Student: How does a binder grip a helical surface where greasy side chains lie among polar and charged ones? That is the problem posed by the DUF4398 domain-containing protein from Leptospirillum ferriphilum.

The target is: MGEVCRRGGVLLSMILLIFSGCAQTESLAGNHQAARLDFQRQGKELEKKAFRDSARSEHIKAALLYSDAATLLLKAAQESSLLGNTVRVERETRLAAHDFVKASDESLKAGDFGSSQ

The starting 94-residue minibinder is: MTLKELAEEIEELLEKGDTNSPEVKKFVSKIDIKELAKETGKSKKEVKVDILMIVMEVVMKILKKSKKFKSTAFKKVALIFTIVLEYLDLQEKK

Backbone model:
Amino acid sequence: MGEVCRRGGVLLSMILLIFSGCAQTESLAGNHQAARLDFQRQGKELEKKAFRDSARSEHIKAALLYSDAATLLLKAAQESSLLGNTVRVERETRLAAHDFVKASDESLKAGDFGSSQ
Amino acid sequence: MTLKELAEEIEELLEKGDTNSPEVKKFVSKIDIKELAKETGKSKKEVKVDILMIVMEVVMKILKKSKKFKSTAFKKVALIFTIVLEYLDLQEKK
């Protein structure tokens, strides 16, 4: 059910309830959308830093950065879920999974994480 | 299997020292999207997202508690997400 402010809700002070409900809903959705975009932006920045560290053979640092990027993308997916955007949740989860794979690959290149068991 | 039981099993998988692909595939085979959708009154797509959210929350909980980002932990998390996403896609196509 795509939802506008519910008319079946309340007749008393309908205009007031509609304004309050709509404003509350839009403000709440706006907060989640802003948080989602910020988590994605931060995750992308960490991916870039991880790529640069990997190119310089700093594989331990790259692994940690890829893991942090993946975590930020999971937080973006949580915001997408609160927005009801199932397509974004799946996409952001797949991006996070990809970054966790990269973190694993970098850890193996460092050798220290794998040998320490 | 209920969503609560799902969360408990994911946590057990991630806390084990050496989780491999057969164990993750065995876990994923217990998930029945059609049955969960029937039990919850939700669509299959909504159940899929709920499952992803549960996996995500458990993973973040365990990674937050771990002070070390060991390659084993990264590998387990990557494996769980990859297999879960793949399985959910197959179930949705059926």
């Amino acid at each position: 059910m795509g939802e506008v402010c519910r008319r079946g809700g309340v007749l008393l002070s309908m205009i007031l309830l509609i304004f309050s409900g709509c404003a509350q809903t839009e403000s709440l959705a706006g907060n989640h959308q802003a948080a989602r975009l910020d988590f994605q932006r931060q995750g992308k920045e960490l991916e870039k830093k991880a790529f640069r560290d990997s190119a310089r053979s700093e594989h331990i640092k790259a692994a940690l950065l890829y893991s942090d990027a993946a975590t930020l993308l999971l937080k973006a997916a949580q915001e997408s879920s609160l927005l009801g955007n199932t397509v974004r949740v799946e996409r952001e989860t797949r991006l996070a999974a990809h970054d966790f794979v990269k973190a694993s690959d970098e850890s193996l290149k460092a050798g220290d994480f794998g040998s320490s068991q | 299997m209920t969503l609560k039981e799902l969360a408990e099993e994911i946590e057990e998988l991630l806390e084990k020292g050496d989780t491999n692909s057969p164990e993750v595939k065995k876990f994923v085979s217990k998930i029945d999207i059609k049955e969960l959708a029937k039990e919850t009154g939700k669509s299959k797509k909504e159940v899929k997202v709920d499952i992803l959210m549960i996996v995500m929350e458990v993973v973040m909980k365990i990674l937050k508690k771990s002070k070390k980002f060991k390659s084993t932990a990264f590998k387990k998390v990557a494996l769980i997400f990859t297999i879960v996403l793949e399985y959910l896609d197959l179930q949705e196509k059926k």

Tutor: Nonpolar groups need snug burial, while polar groups need partners or water. Every structure and binding verdict here comes from computation, not experiment. Each trial makes replacements in the binder and is compared with the incumbent, the best design so far.

Student: What does K25L/K34E/E39A/F74E do?

Tutor: It is inferior by the score. Binder F74 lies against target A63, S67, A103 and S104, whereas glutamate hydrogen-bonds to S67 and S107. The other replaced positions make no lasting contact, so losing the ring is the likeliest cause, though it is not isolated.

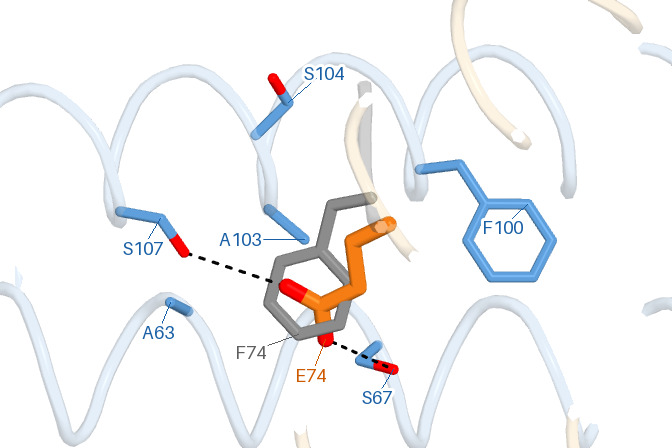
F74E is shown near target A63, S67, A103, S104 and S107, with the old side chain gray, the new one orange and target residues blue. Dashes in these pictures mark polar contacts in a single prediction; the text follows the consensus of the predictions, so the two can differ.

Student: And M56L?

Tutor: It is predicted to be neutral. Leucine keeps methionine's contacts with target L74 and Q78 but misses A77, which seems dispensable here.

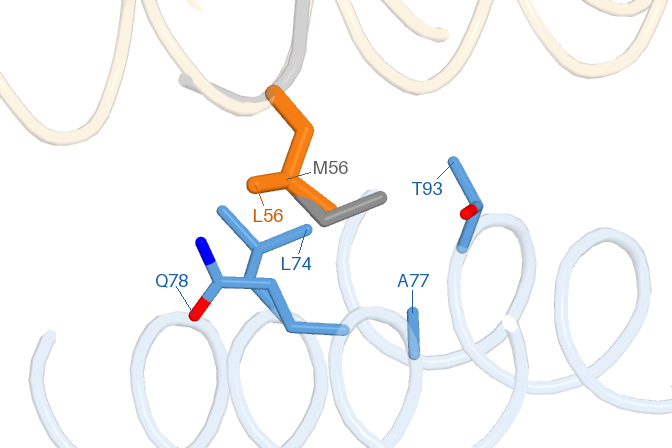
M56L is shown with target L74, A77 and Q78.

Student: What about L85F?

Tutor: Predicted affinity is higher, and this becomes the incumbent. Phenylalanine retains leucine's contacts with target T93 and R94 and also reaches A97. The broader ring probably covers more of that helix face.

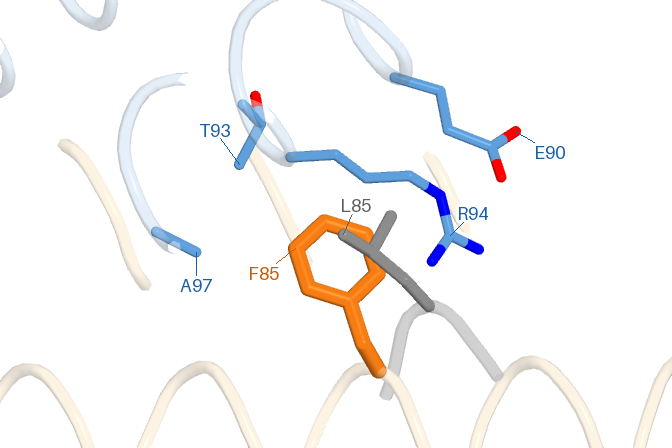
L85F is shown with target T93, R94 and A97.

Student: How does M60Q fare?

Tutor: The score is essentially unchanged. Methionine rests on target L74, K75 and Q78. Glutamine keeps L74 and hydrogen-bonds to Q78, perhaps offsetting the lost packing.

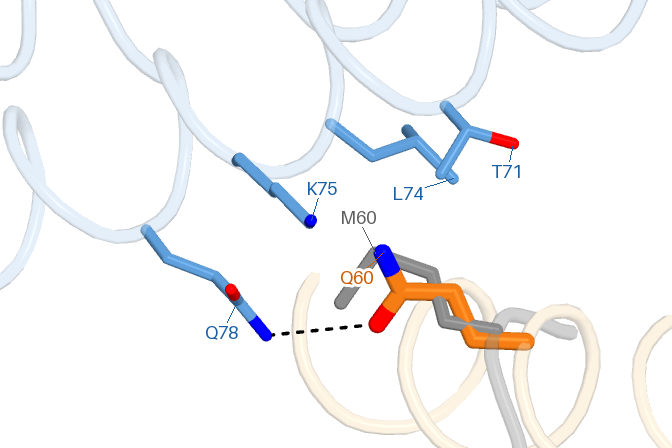
M60Q is shown with target L74, K75 and Q78.

Student: What happens with L52R?

Tutor: It is predicted to be strongly deleterious. Binder L52 nestles against target E90, and with arginine no reliable binding arrangement emerges. A nearby acid does not guarantee a salt bridge; this spot may need leucine's shape and nonpolar surface.

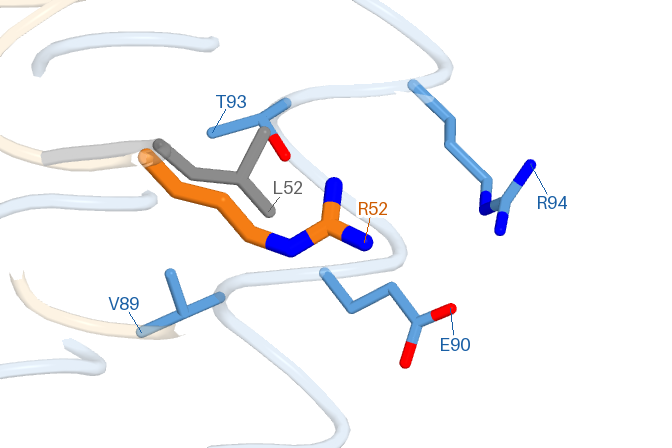
L52R is shown with target V89, E90, T93 and R94.

Student: And L52P?

Tutor: Predicted affinity is much lower. Proline loses the contact with target E90 and only grazes T93, while binder K48 loses its salt bridge to E90. Lacking a backbone NH, proline may also distort the helix.

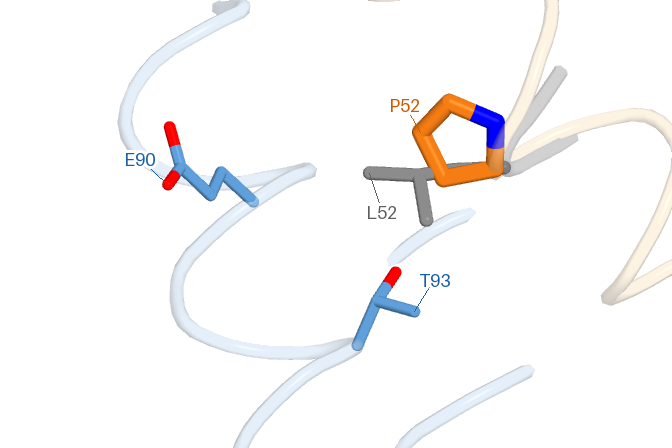
L52P is shown with target E90 and T93.

Student: What comes of K48L/L52T/V77A/F85M?

Tutor: It is far inferior by the score. The variant cannot be placed with confidence. It alters the side chains that meet target E90, F100 and the T93/R94/A97 patch all at once, so none can be blamed alone.

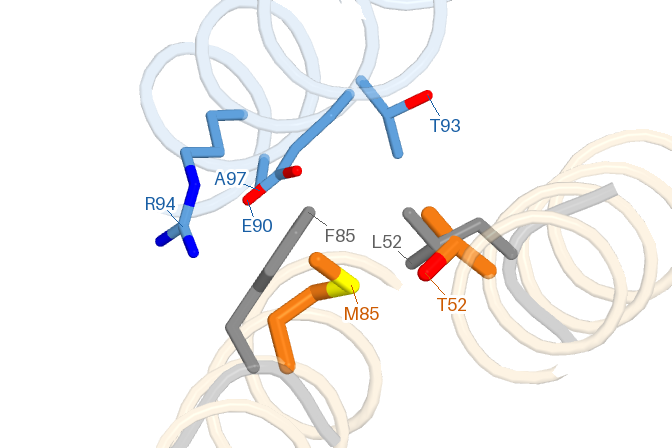
F85M and L52T, laid onto the earlier design's pose, are shown with target E90, T93, R94 and A97.

Student: Does E57K change anything?

Tutor: Predicted affinity stays about level. Either side chain merely brushes target Q78, which probably explains why reversing the charge matters little.

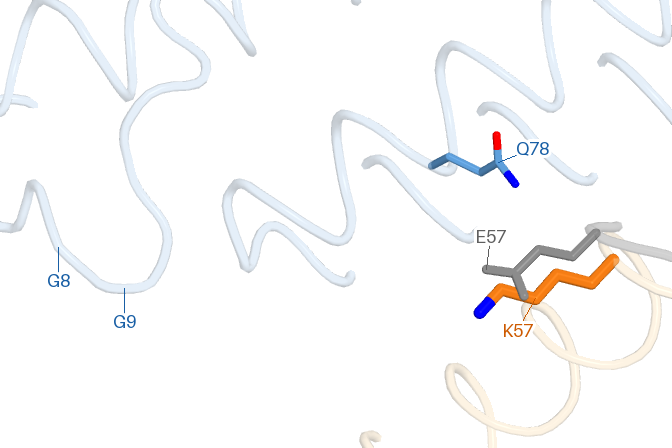
E57K is shown with target Q78.

Student: What about D89A?

Tutor: It is predicted to impair binding severely. Binder D89 forms a salt bridge with target R94, despite the like charge of E90 nearby. Alanine holds no contact, and the bridge from binder K48 to E90 also disappears, suggesting that these charges work as a network.

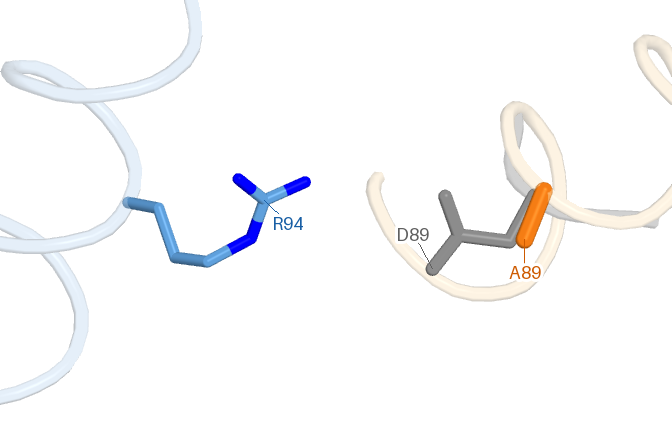
D89A is shown with target R94.

Student: How does S71L do?

Tutor: It is predicted to improve binding and takes over as incumbent. Serine hardly reaches target S107, whereas leucine packs against I60 and L64, with a backbone hydrogen bond to S107. Covering this greasy patch plausibly outweighs binder F69's loss of contact with L64 and S107.

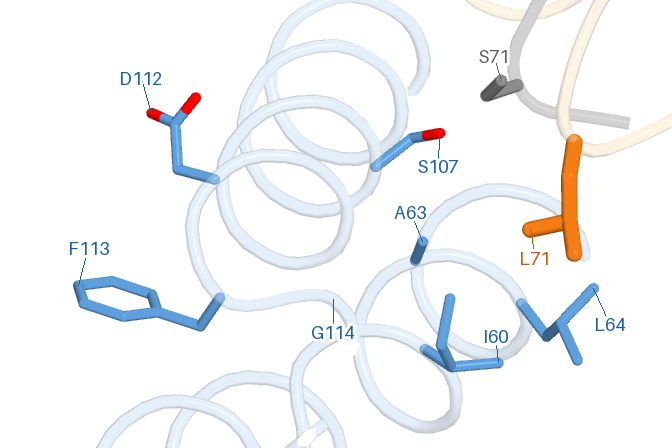
S71L is shown with target I60, L64 and S107.

Student: And T72G?

Tutor: The prediction is neutral. Neither residue engages the target steadily. Binder L71 slips off target I60, at no evident cost.

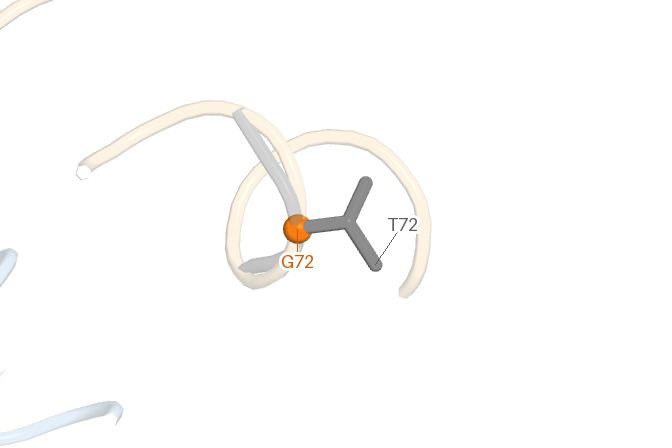
T72G is shown, with no target residue close enough to draw.

Student: What does K70R do?

Tutor: It scores about the same. Lysine skims target L64 and D68, while arginine forms a salt bridge with D68. An ion pair at the rim may gain little over contact with water.

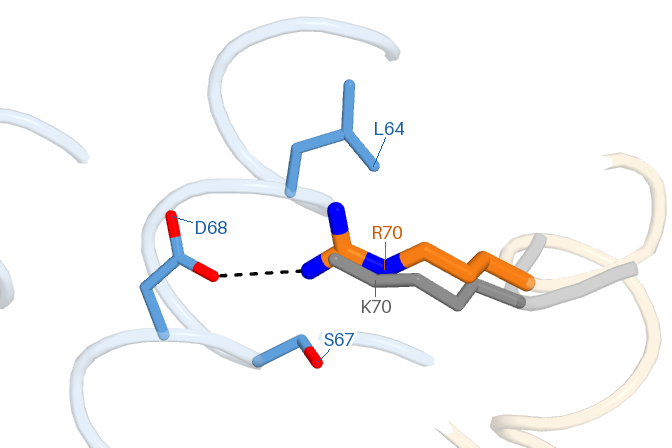
K70R is shown with target L64, S67 and D68.

Student: What about K45Y/F74W/A78D/F85H?

Tutor: Predicted affinity falls sharply. No dependable complex emerges. Tryptophan may crowd the site by target S67 and A103, aspartate brings charge toward nonpolar F100 and V101, and histidine is more polar than the ring it replaces. Their effects cannot be separated.

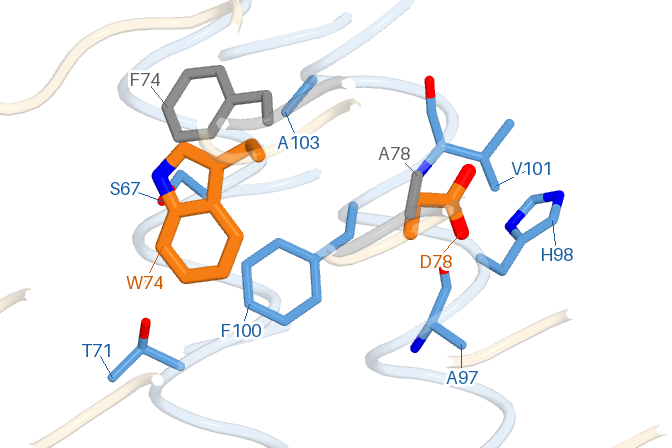
F74W and A78D, laid onto the earlier design's pose, are shown with target S67, F100, V101 and A103.

Student: And V59F?

Tutor: It is predicted to be highly deleterious. Both side chains touch target F100, but binder A78 now loses F100, and binder K67 and L71 lose L64 and I60, respectively. The larger ring may wedge the surfaces apart.

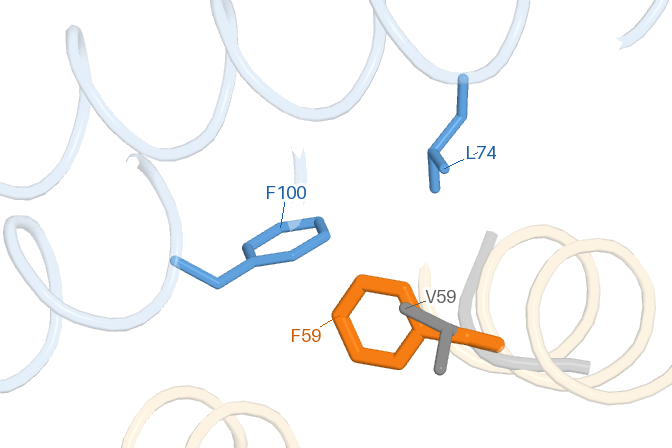
V59F is shown with target L74 and F100.

Student: How does F74Y/A78G/F81L/F85P fare?

Tutor: It is inferior by the score. The binder shifts on the target. Tyrosine hydrogen-bonds to target S67, but glycine loses F100, leucine loses L74 and T93, and proline only grazes R94. Thinner packing is a plausible cause, with no single replacement isolated.

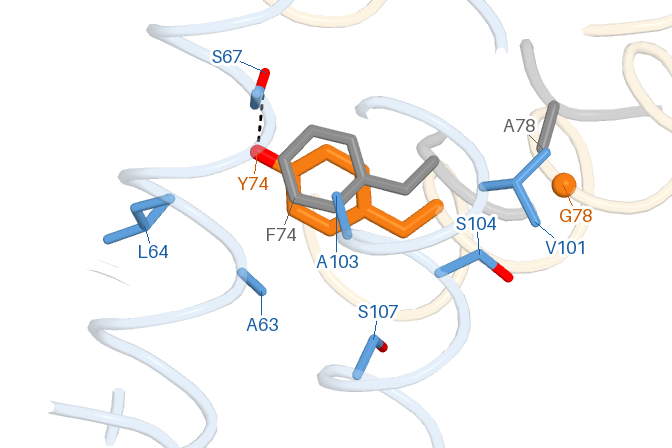
F74Y and A78G are shown with target S67, V101, A103 and S104.

Student: What of A78F?

Tutor: Predicted affinity is far lower. Alanine fits against target F100 and V101, while phenylalanine leaves the binder without a convincing placement. There is probably no room for a ring.

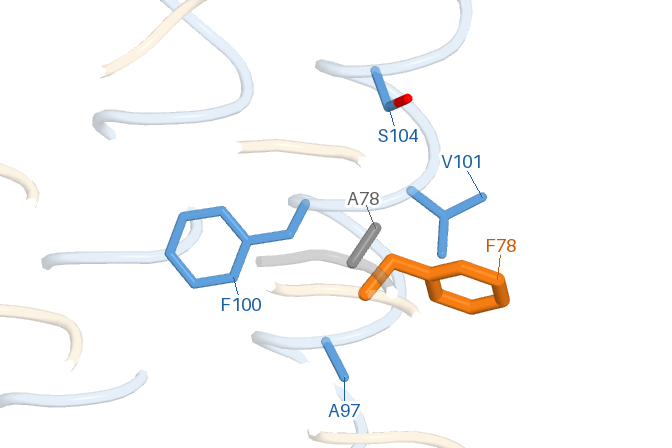
A78F is shown with target A97, F100, V101 and S104.

Student: What does M56T/F69N/A73L/V77I do?

Tutor: It is superior by the score and becomes the incumbent. Threonine keeps target L74 but gives up A77 and T93, while binder M53 gains A77 and V89. Isoleucine meets target F100 as valine did, and binder positions 69 and 73 make no lasting contact. The contacts do not clearly explain the gain, and no one replacement earns the credit.

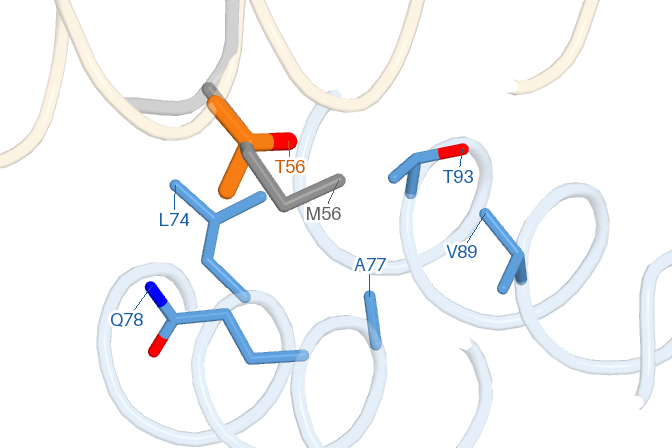
M56T is shown with target L74, A77, V89 and T93.

Student: And T72G on this incumbent?

Tutor: It is again predicted to be neutral. Threonine and glycine both stay clear of steady contact with the target.

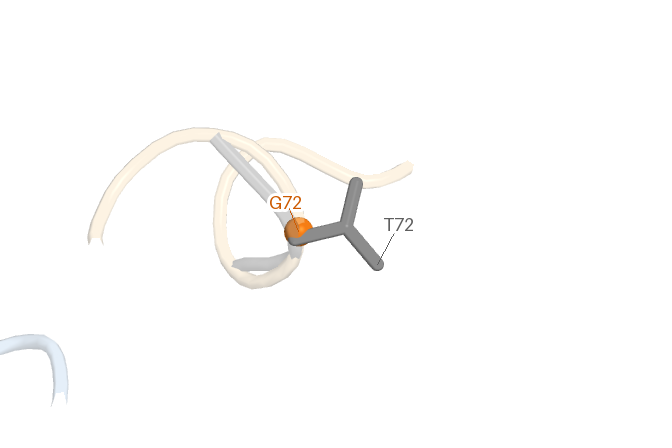
T72G is shown, with no target residue near enough to appear.

Student: Which design is best overall?

Tutor: The one carrying M56T/F69N/S71L/A73L/V77I/L85F. It is far superior to the start by the score, and its interface is predicted with confidence.

Its sequence is: MTLKELAEEIEELLEKGDTNSPEVKKFVSKIDIKELAKETGKSKKEVKVDILMIVTEVVMKILKKSKKNKLTLFKKIALIFTIVFEYLDLQEKK

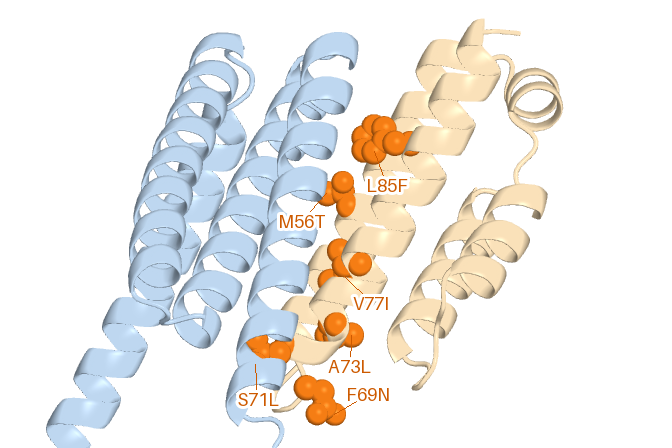
The final complex is shown with the target pale blue, the binder pale orange and the side chains that differ from the start as orange spheres.

Student: So what does this target want from a binder?

Tutor: The predictions favor two binder helices presenting a closely fitted nonpolar face. Binder V59, L63, I77, A78 and F81 surround target F100, with small side chains preferred at 59 and 78. Binder M53, T56 and M60 cover the region around target L74 and Q78, where positions 56 and 60 tolerate some polarity.

At one end, the predictions favor binder L71 against target I60 and L64, and probably F74 by A63, S67 and A103, though that ring is never replaced alone. At the other, they favor binder F85 over target T93, R94 and A97, leucine at 52 against E90, and an acid at 89 paired with R94. Binder K48 completes this charged cluster by bridging to target E90.

They argue against rings at binder positions 59 and 78, arginine or proline at 52, and removing the acid at 89. Replacements at 57, 70 and 72 offer little predicted gain.